# Designing a minibinder against a YCII-related protein

A phenylalanine projects from a helix of our target, a YCII-related domain-containing protein from Actinomycetes, and a 91-residue minibinder gathers several side chains around its ring. All structures and binding effects here are inferred by computation, not observed in experiments.

Target sequence: MKYMVLMYADPAATEAMTAEQRAEVFRRHEALHRDLADTGEMLNGAGLVLPGDTTTLRWQARGPHTAADGPFTEATHQLTAYYVIECASPERARAIAERVLDFHVVAVEVRPVHDWFGMGEPPGNAPGEPGGPGAGA

Starting binder: MSYEEAVERFEKLLEEEGLLDDAFKTIVSMLKRDDFVGLPLYIRLVFKENGQEKVYDNTIEFIDEFLLALNDGPSEEEMDELIREFIRKIR

Here is the predicted structure of the unmutated complex.
């Protein structure tokens, strides 16, 4: 099963990190990515830009849709990064997600991915052909 | 020296040595944005997954040393020497 690990942080806390805190965040995620690459469980991920660089578009039943600077919510903690993982159980997905929790990423959502499409090469007539399905876990 | 000044020195020294390619421009950009979640993943993808294991190993080690060195308030000369040692390792 594939999961999104959605990481939440306060942008002010991110900006206020000390040199030691920056190094700790870097080491935590390097170690996690190394371990999950060895097991094939890490599929992709990204850090997101600051919420102030977000544009929010809103549907309106009458008139043009609106566009506003800033995130959809005014919550203190905002989505700041994500991983996509593939693992054998929801317990394993939660165990992986727990490793990203710290002073910086104070909350994480583990969201199952319902349908996976458009991300890999289509399978050929048989597994293992050139351009066949990518390596999984 | 400040974190921002150190990242600017890193970018400048890479550029002077002709090493500021798209990969290192992206790494510098991630450092400027405090993207320490994405940074190690990007370094793995751009170097290790592209068969550049030595550059990967040295870059991971350098970023850790670079970040920790700022805890001691290094001079520009001390920071430049750290950066130039990294550059020598990846040539």
């Amino acid at each position: 099963m594939k999961y999104m690990v959605l990481m939440y942080a306060d942008p002010a806390a991110t900006e206020a990190m000390t040199a030691e805190q920056r190094a700790e965040v870097f080491r935590r995620h390097e170690a996690l990515h190394r371990d999950l690459a060895d097991t094939g469980e890490m599929l992709n991920g990204a850090g997101l830009v600051l919420p102030g660089d977000t544009t929010t578009l809103r549907w309106q039943a009458r008139g043009p849709h609106t566009a506003a600077d800033g995130p959809f919510t005014e919550a203190t903690h905002q989505l700041t990064a994500y991983y996509v993982i593939e693992c054998a159980s929801p317990e394993r997905a939660r165990a992986i997600a727990e490793r990203v929790l710290d002073f910086h990423v104070v909350a994480v959502e583990v969201r199952p991915v319902h349908d996976w499409f458009g991300m890999g090469e289509p399978p050929g007539n048989a597994p293992g052909e050139p351009g066949g399905p990518g390596a999984g876990a | 020296m400040s974190y921002e000044e150190a990242v600017e020195r890193f970018e400048k020294l890479l550029e002077e040595e002709g090493l500021l390619d798209d990969a290192f421009k992206t790494i510098v950009s991630m450092l400027k944005r405090d993207d320490f979640v994405g940074l190690p993943l990007y370094i793995r993808l751009v170097f290790k997954e592209n068969g550049q294991e030595k550059v990967y190993d040295n870059t991971i080690e350098f970023i850790d040393e670079f970040l920790l060195a700022l805890n001691d308030g290094p001079s520009e000369e001390e920071m430049d020497e750290l950066i130039r040692e990294f550059i020598r390792k990846i040539r």

That ring is target F26, surrounded by binder helices 3 and 4 and the loop preceding helix 3. Each candidate makes one mutation in the incumbent, the best binder so far, and only predicted improvements are carried forward.

## 1. I43L

I43L is predicted to bind about as well as the incumbent, which stays. Either isomer rests against target F26 from helix 3. Binder Y56 loses its hydrogen bond to target E30, and binder L67 leaves F26, at no evident cost.

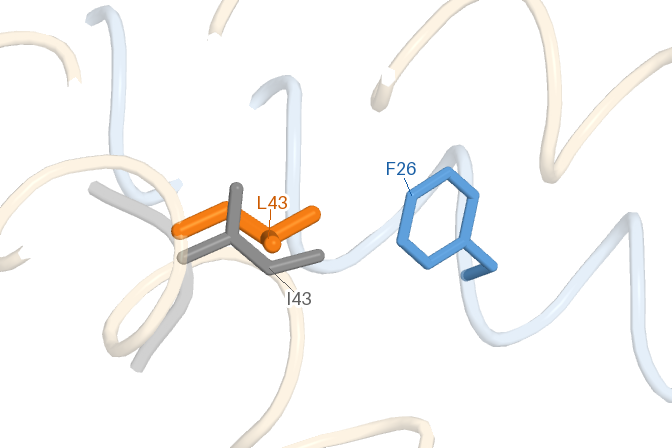
I43L beside target F26, with the old side chain gray, the new one orange and the target blue. Throughout, dashed lines are the polar contacts of just the one model drawn; the text follows the consensus of the predictions, so the two can differ.

## 2. I63L

Consider I63L: computed affinity is essentially unchanged. Leucine preserves this helix 4 contact with target F26, although binder I43 and I60 lose theirs. The packing around the ring seems to allow some rearrangement.

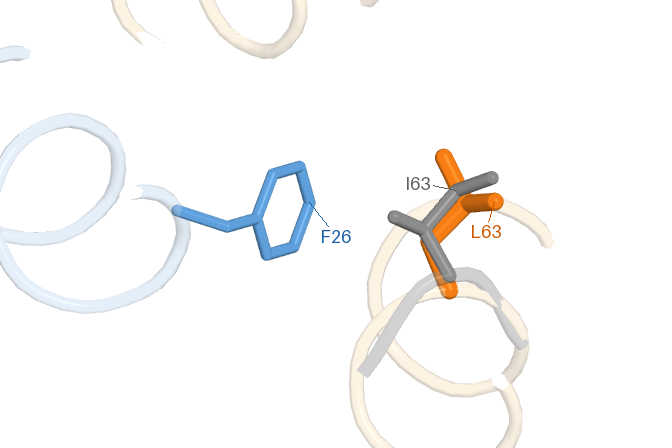
I63L beside target F26.

## 3. L39Y

When L39Y is modelled, the complex is strongly destabilized. L39 in helix 3 meets target F26, whereas the tyrosine variant cannot be placed reliably. A bulkier ring may not fit, but there are no dependable contacts to confirm this.

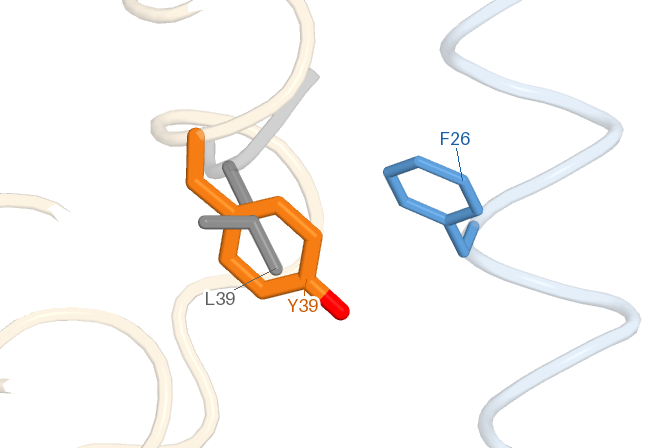
L39Y with target F26.

## 4. P40R

For P40R, the model predicts severely impaired binding. The helix 3 proline nestles against target F26, H29 and E30; with arginine, the bound arrangement is uncertain. A long, charged chain plausibly suits this snug site poorly, despite the nearby glutamate.

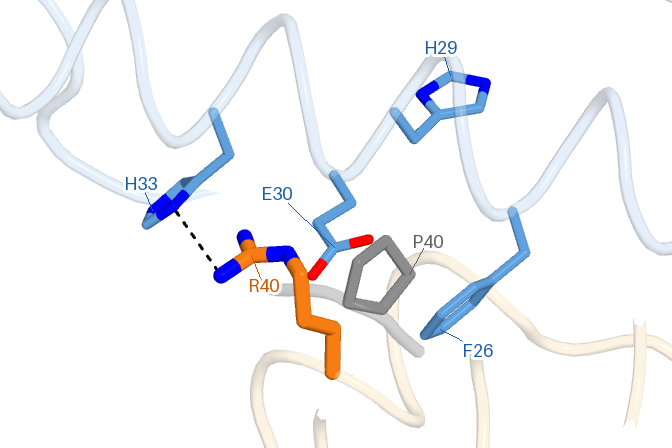
P40R among target F26, H29, E30 and H33.

## 5. Y3R

Y3R is expected to bind more loosely than the incumbent. Tyrosine in helix 1 lies against target R22, and arginine puts a second positive charge there. Repulsion probably outweighs a new contact between binder L68 and target E20.

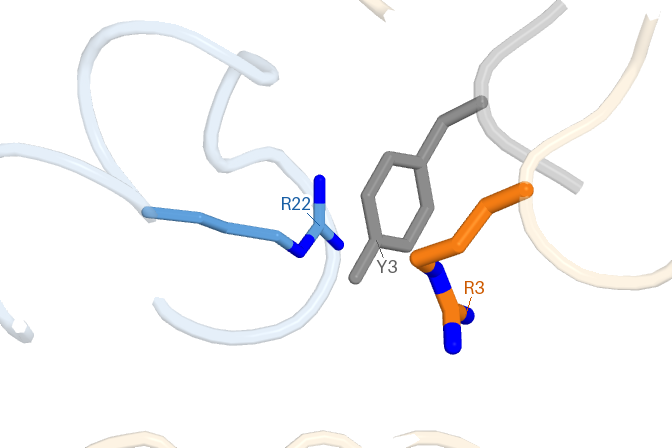
Y3R beside target R22.

## 6. D35K

Consider D35K: predicted affinity falls. This loop residue trades contact with target G47 for a hydrogen bond to the backbone of target L48, while binder I60 leaves target F26. A new hydrogen bond need not repay what is lost.

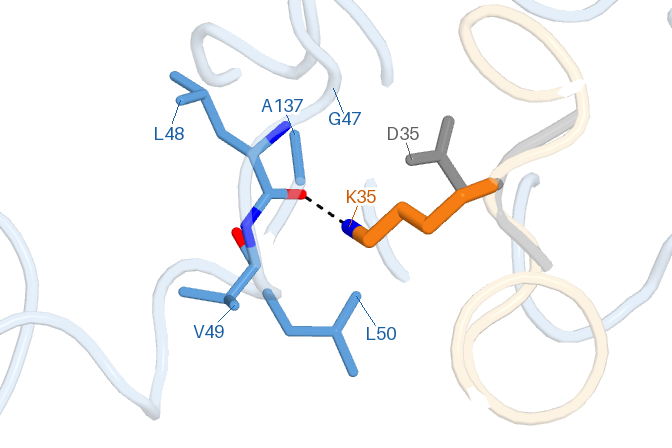
D35K near target G47, L48, V49 and L50.

## 7. D64S

When D64S is modelled, the complex is about as stable as before. Aspartate in helix 4 forms a salt bridge with target R27, while serine only grazes target F26 and R27. The bridge apparently adds little, perhaps because water competes for both charges.

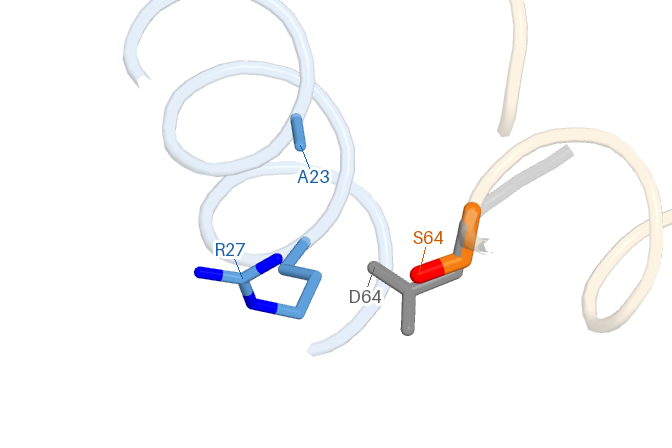
D64S near target A23 and R27.

## 8. V37I

For V37I, the model predicts improved binding, and this candidate becomes the incumbent. The loop valine touches target M7, H29 and A81; isoleucine keeps these and also reaches target H104. Its extra carbon probably fills spare room in the pocket.

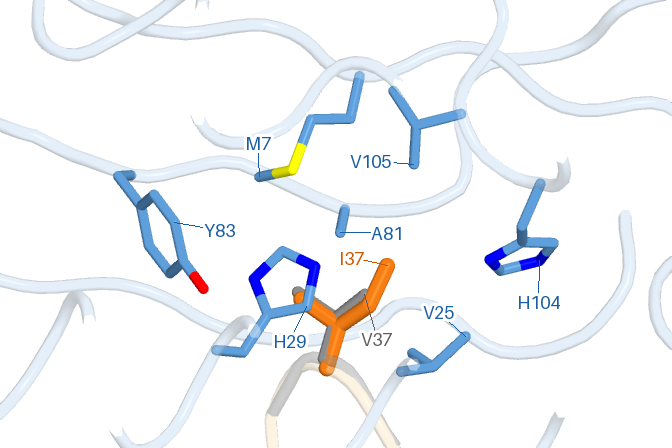
V37I among target M7, H29, A81 and H104.

## 9. F36I

F36I is predicted to bind more weakly than the incumbent. The loop phenylalanine spans target M17, R22, V25 and F26. Isoleucine misses M17, and neighbouring binder I37 loses target M7, suggesting that the ring both supplies reach and positions the loop.

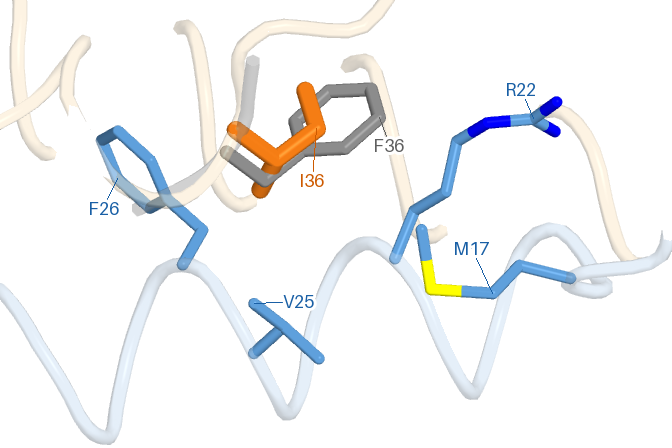
F36I among target M17, R22, V25 and F26.

## 10. Y56H

Consider Y56H: computed affinity stays about level. Tyrosine in helix 4 hydrogen-bonds to target E30, whereas histidine finds no lasting partner. Binder L67 also leaves target F26. Both contacts appear dispensable here, as they do with I43L.

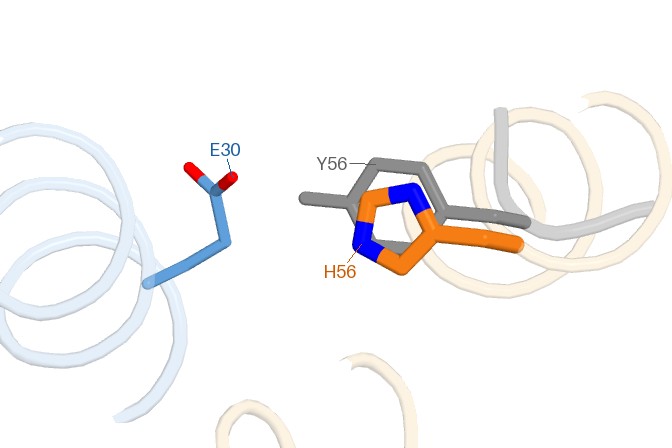
Y56H near target E30.

## 11. D34Y

When D34Y is modelled, the complex is stabilized, making D34Y+V37I the incumbent. The loop gives up a salt bridge with target R22 and lays tyrosine against target E15, while binder F36 loses target F26. The surface buried by the ring may be worth more than the charge pair.

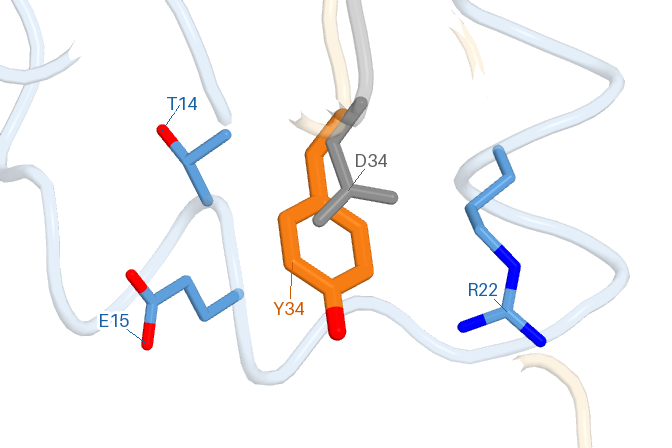
D34Y near target T14, E15 and R22.

## 12. D35H

For D35H, the model predicts impaired binding. Histidine touches target G47 just as aspartate does, but binder R33 loses target V49. Since lysine also fares worse, aspartate's small size or negative charge may matter here.

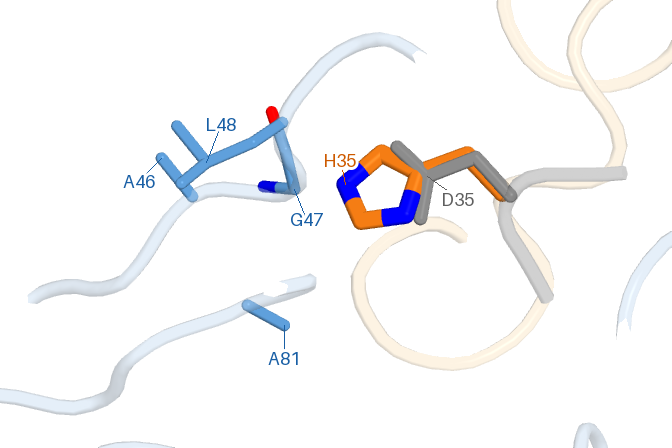
D35H near target A46, G47, L48 and A81.

## 13. E8K

E8K is expected to bind on par with the incumbent. Neither side chain makes persistent contact with the target from this helix 1 position, which probably explains why reversing the charge matters so little.

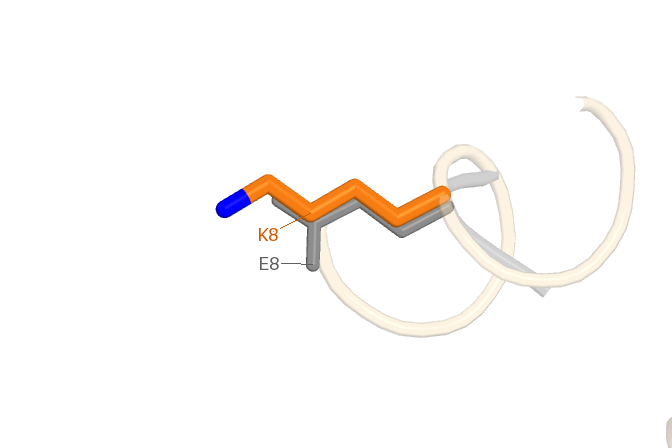
E8K, with no target residue close enough to draw.

## 14. I63L

Consider I63L again, now added to D34Y+V37I: predicted affinity hardly moves. Leucine still meets target F26, although binder D64 loses its packing against target R27. The two isomers look interchangeable in both backgrounds.

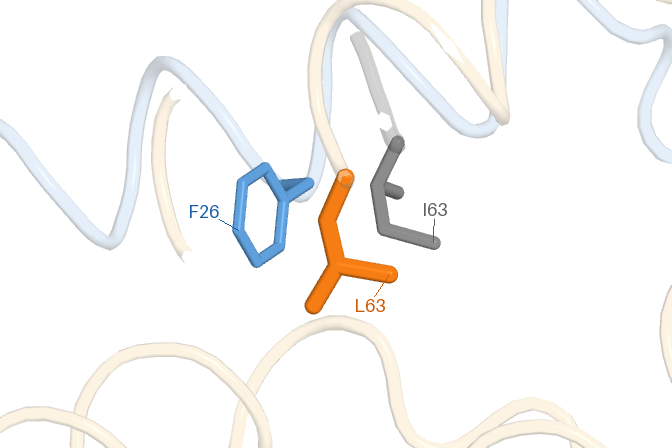
I63L next to target F26.

## 15. Y56Q

When Y56Q is modelled, the complex is destabilized. Glutamine loses the hydrogen bond to target E30, while binder R44 gains a salt bridge to E30 and contact with target R34. Histidine loses the same hydrogen bond without penalty, so that loss alone does not explain the result.

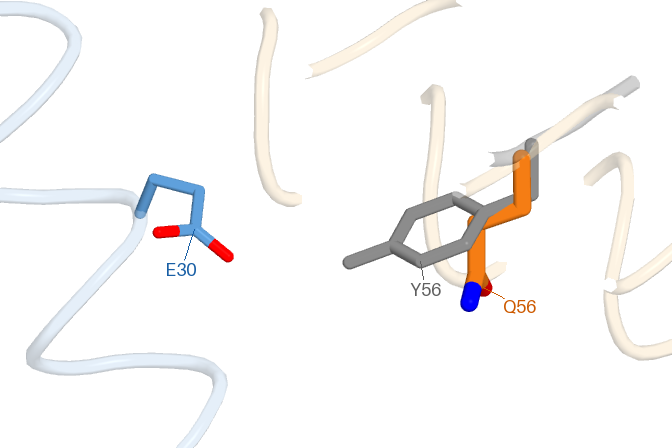
Y56Q near target E30.

## 16. I37F

For I37F, the model predicts much weaker binding. Phenylalanine retains target H29, A81 and H104, loses M7, and adds V25, T80 and V105, plus a backbone hydrogen bond to target Y83. Touching more residues need not mean fitting better: the ring may be too large to seat properly.

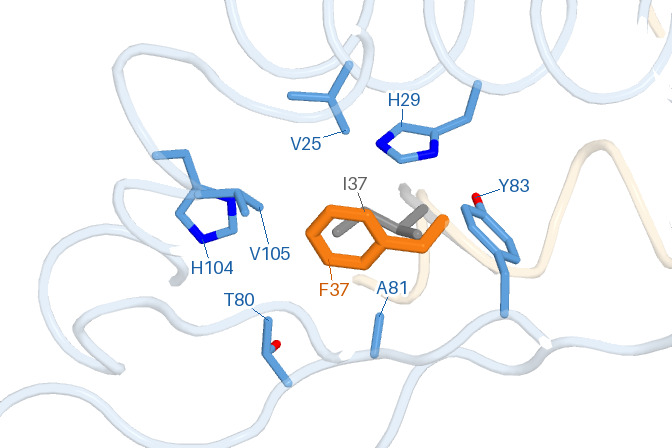
I37F among target V25, H29, T80, A81, Y83, H104 and V105.

## 17. P40Y

P40Y is predicted to bind far more loosely than the incumbent. Tyrosine keeps target F26 and E30 but exchanges H29 for H33. Binder Y56 and I60 lose target E30, and although binder F36 and D64 gain target F26, D64 stops packing against target R27 and approaches the like-charged E30. As with arginine, bulk here seems to disrupt the wider interface.

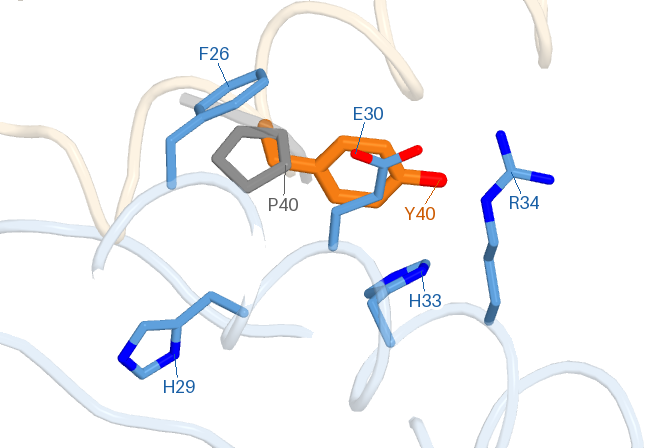
P40Y among target F26, H29, E30, H33 and R34.

## 18. R33N

Consider R33N: computed affinity rises, and the mutation joins the incumbent. Both residues touch target V49 from helix 2, but binder Y34 now reaches target L50 and binder F36 regains target F26. The shorter, neutral side chain may help indirectly, by letting the adjacent loop settle.

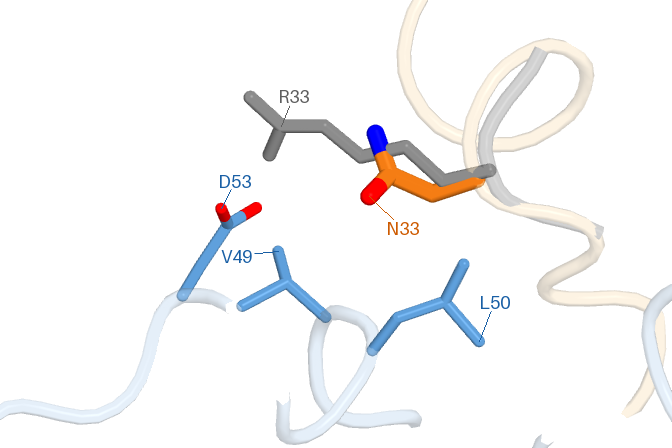
R33N near target V49, L50 and D53.

## 19. I37S

When I37S is modelled, the complex is greatly destabilized. Serine keeps target H29 but loses M7, A81 and H104. A backbone hydrogen bond to target Y83 appears, and binder Y34 gains target T14, yet these apparently cannot offset an underfilled pocket.

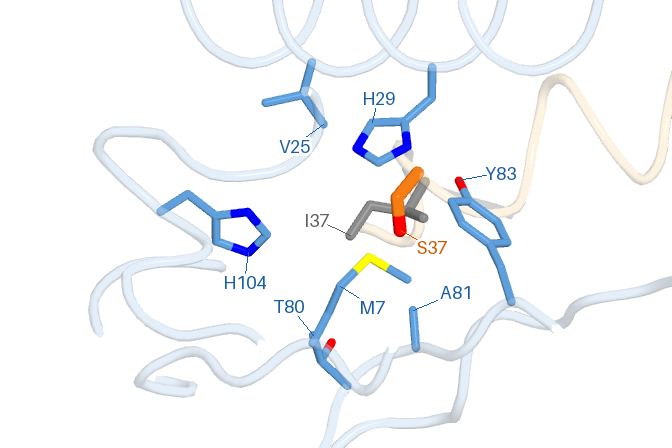
I37S among target M7, H29, A81, Y83 and H104.

## What this target wants

The best design is R33N+D34Y+V37I, with a confidently modelled interface and far better predicted binding than the start.

Final binder: MSYEEAVERFEKLLEEEGLLDDAFKTIVSMLKNYDFIGLPLYIRLVFKENGQEKVYDNTIEFIDEFLLALNDGPSEEEMDELIREFIRKIR

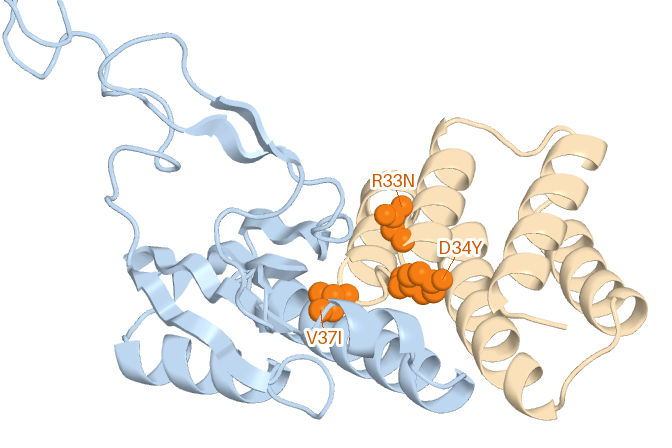
The final complex, with the target pale blue, the binder pale orange and the side chains of R33N+D34Y+V37I as orange spheres.

The predictions favor a closely fitted binder loop. Position 37 wants a medium, branched hydrophobic side chain against target M7, H29, A81 and H104: isoleucine beats valine, while phenylalanine and serine do far worse. Nearby, the preferred binder residues are N33 against target V49, aromatic Y34 against target E15 and L50, D35 beside target G47, and F36 reaching target M17.

Around target F26, the predictions favor a nonpolar cradle, with binder L39 and compact P40 preserved and either isoleucine or leucine at 43 and 63. Binder position 56 accepts tyrosine or histidine better than glutamine, and the salt bridges from 34 and 64 appear expendable. The models argue against bulky replacements at binder positions 39 and 40, lysine or histidine at 35, and a positive charge at 3, facing target R22.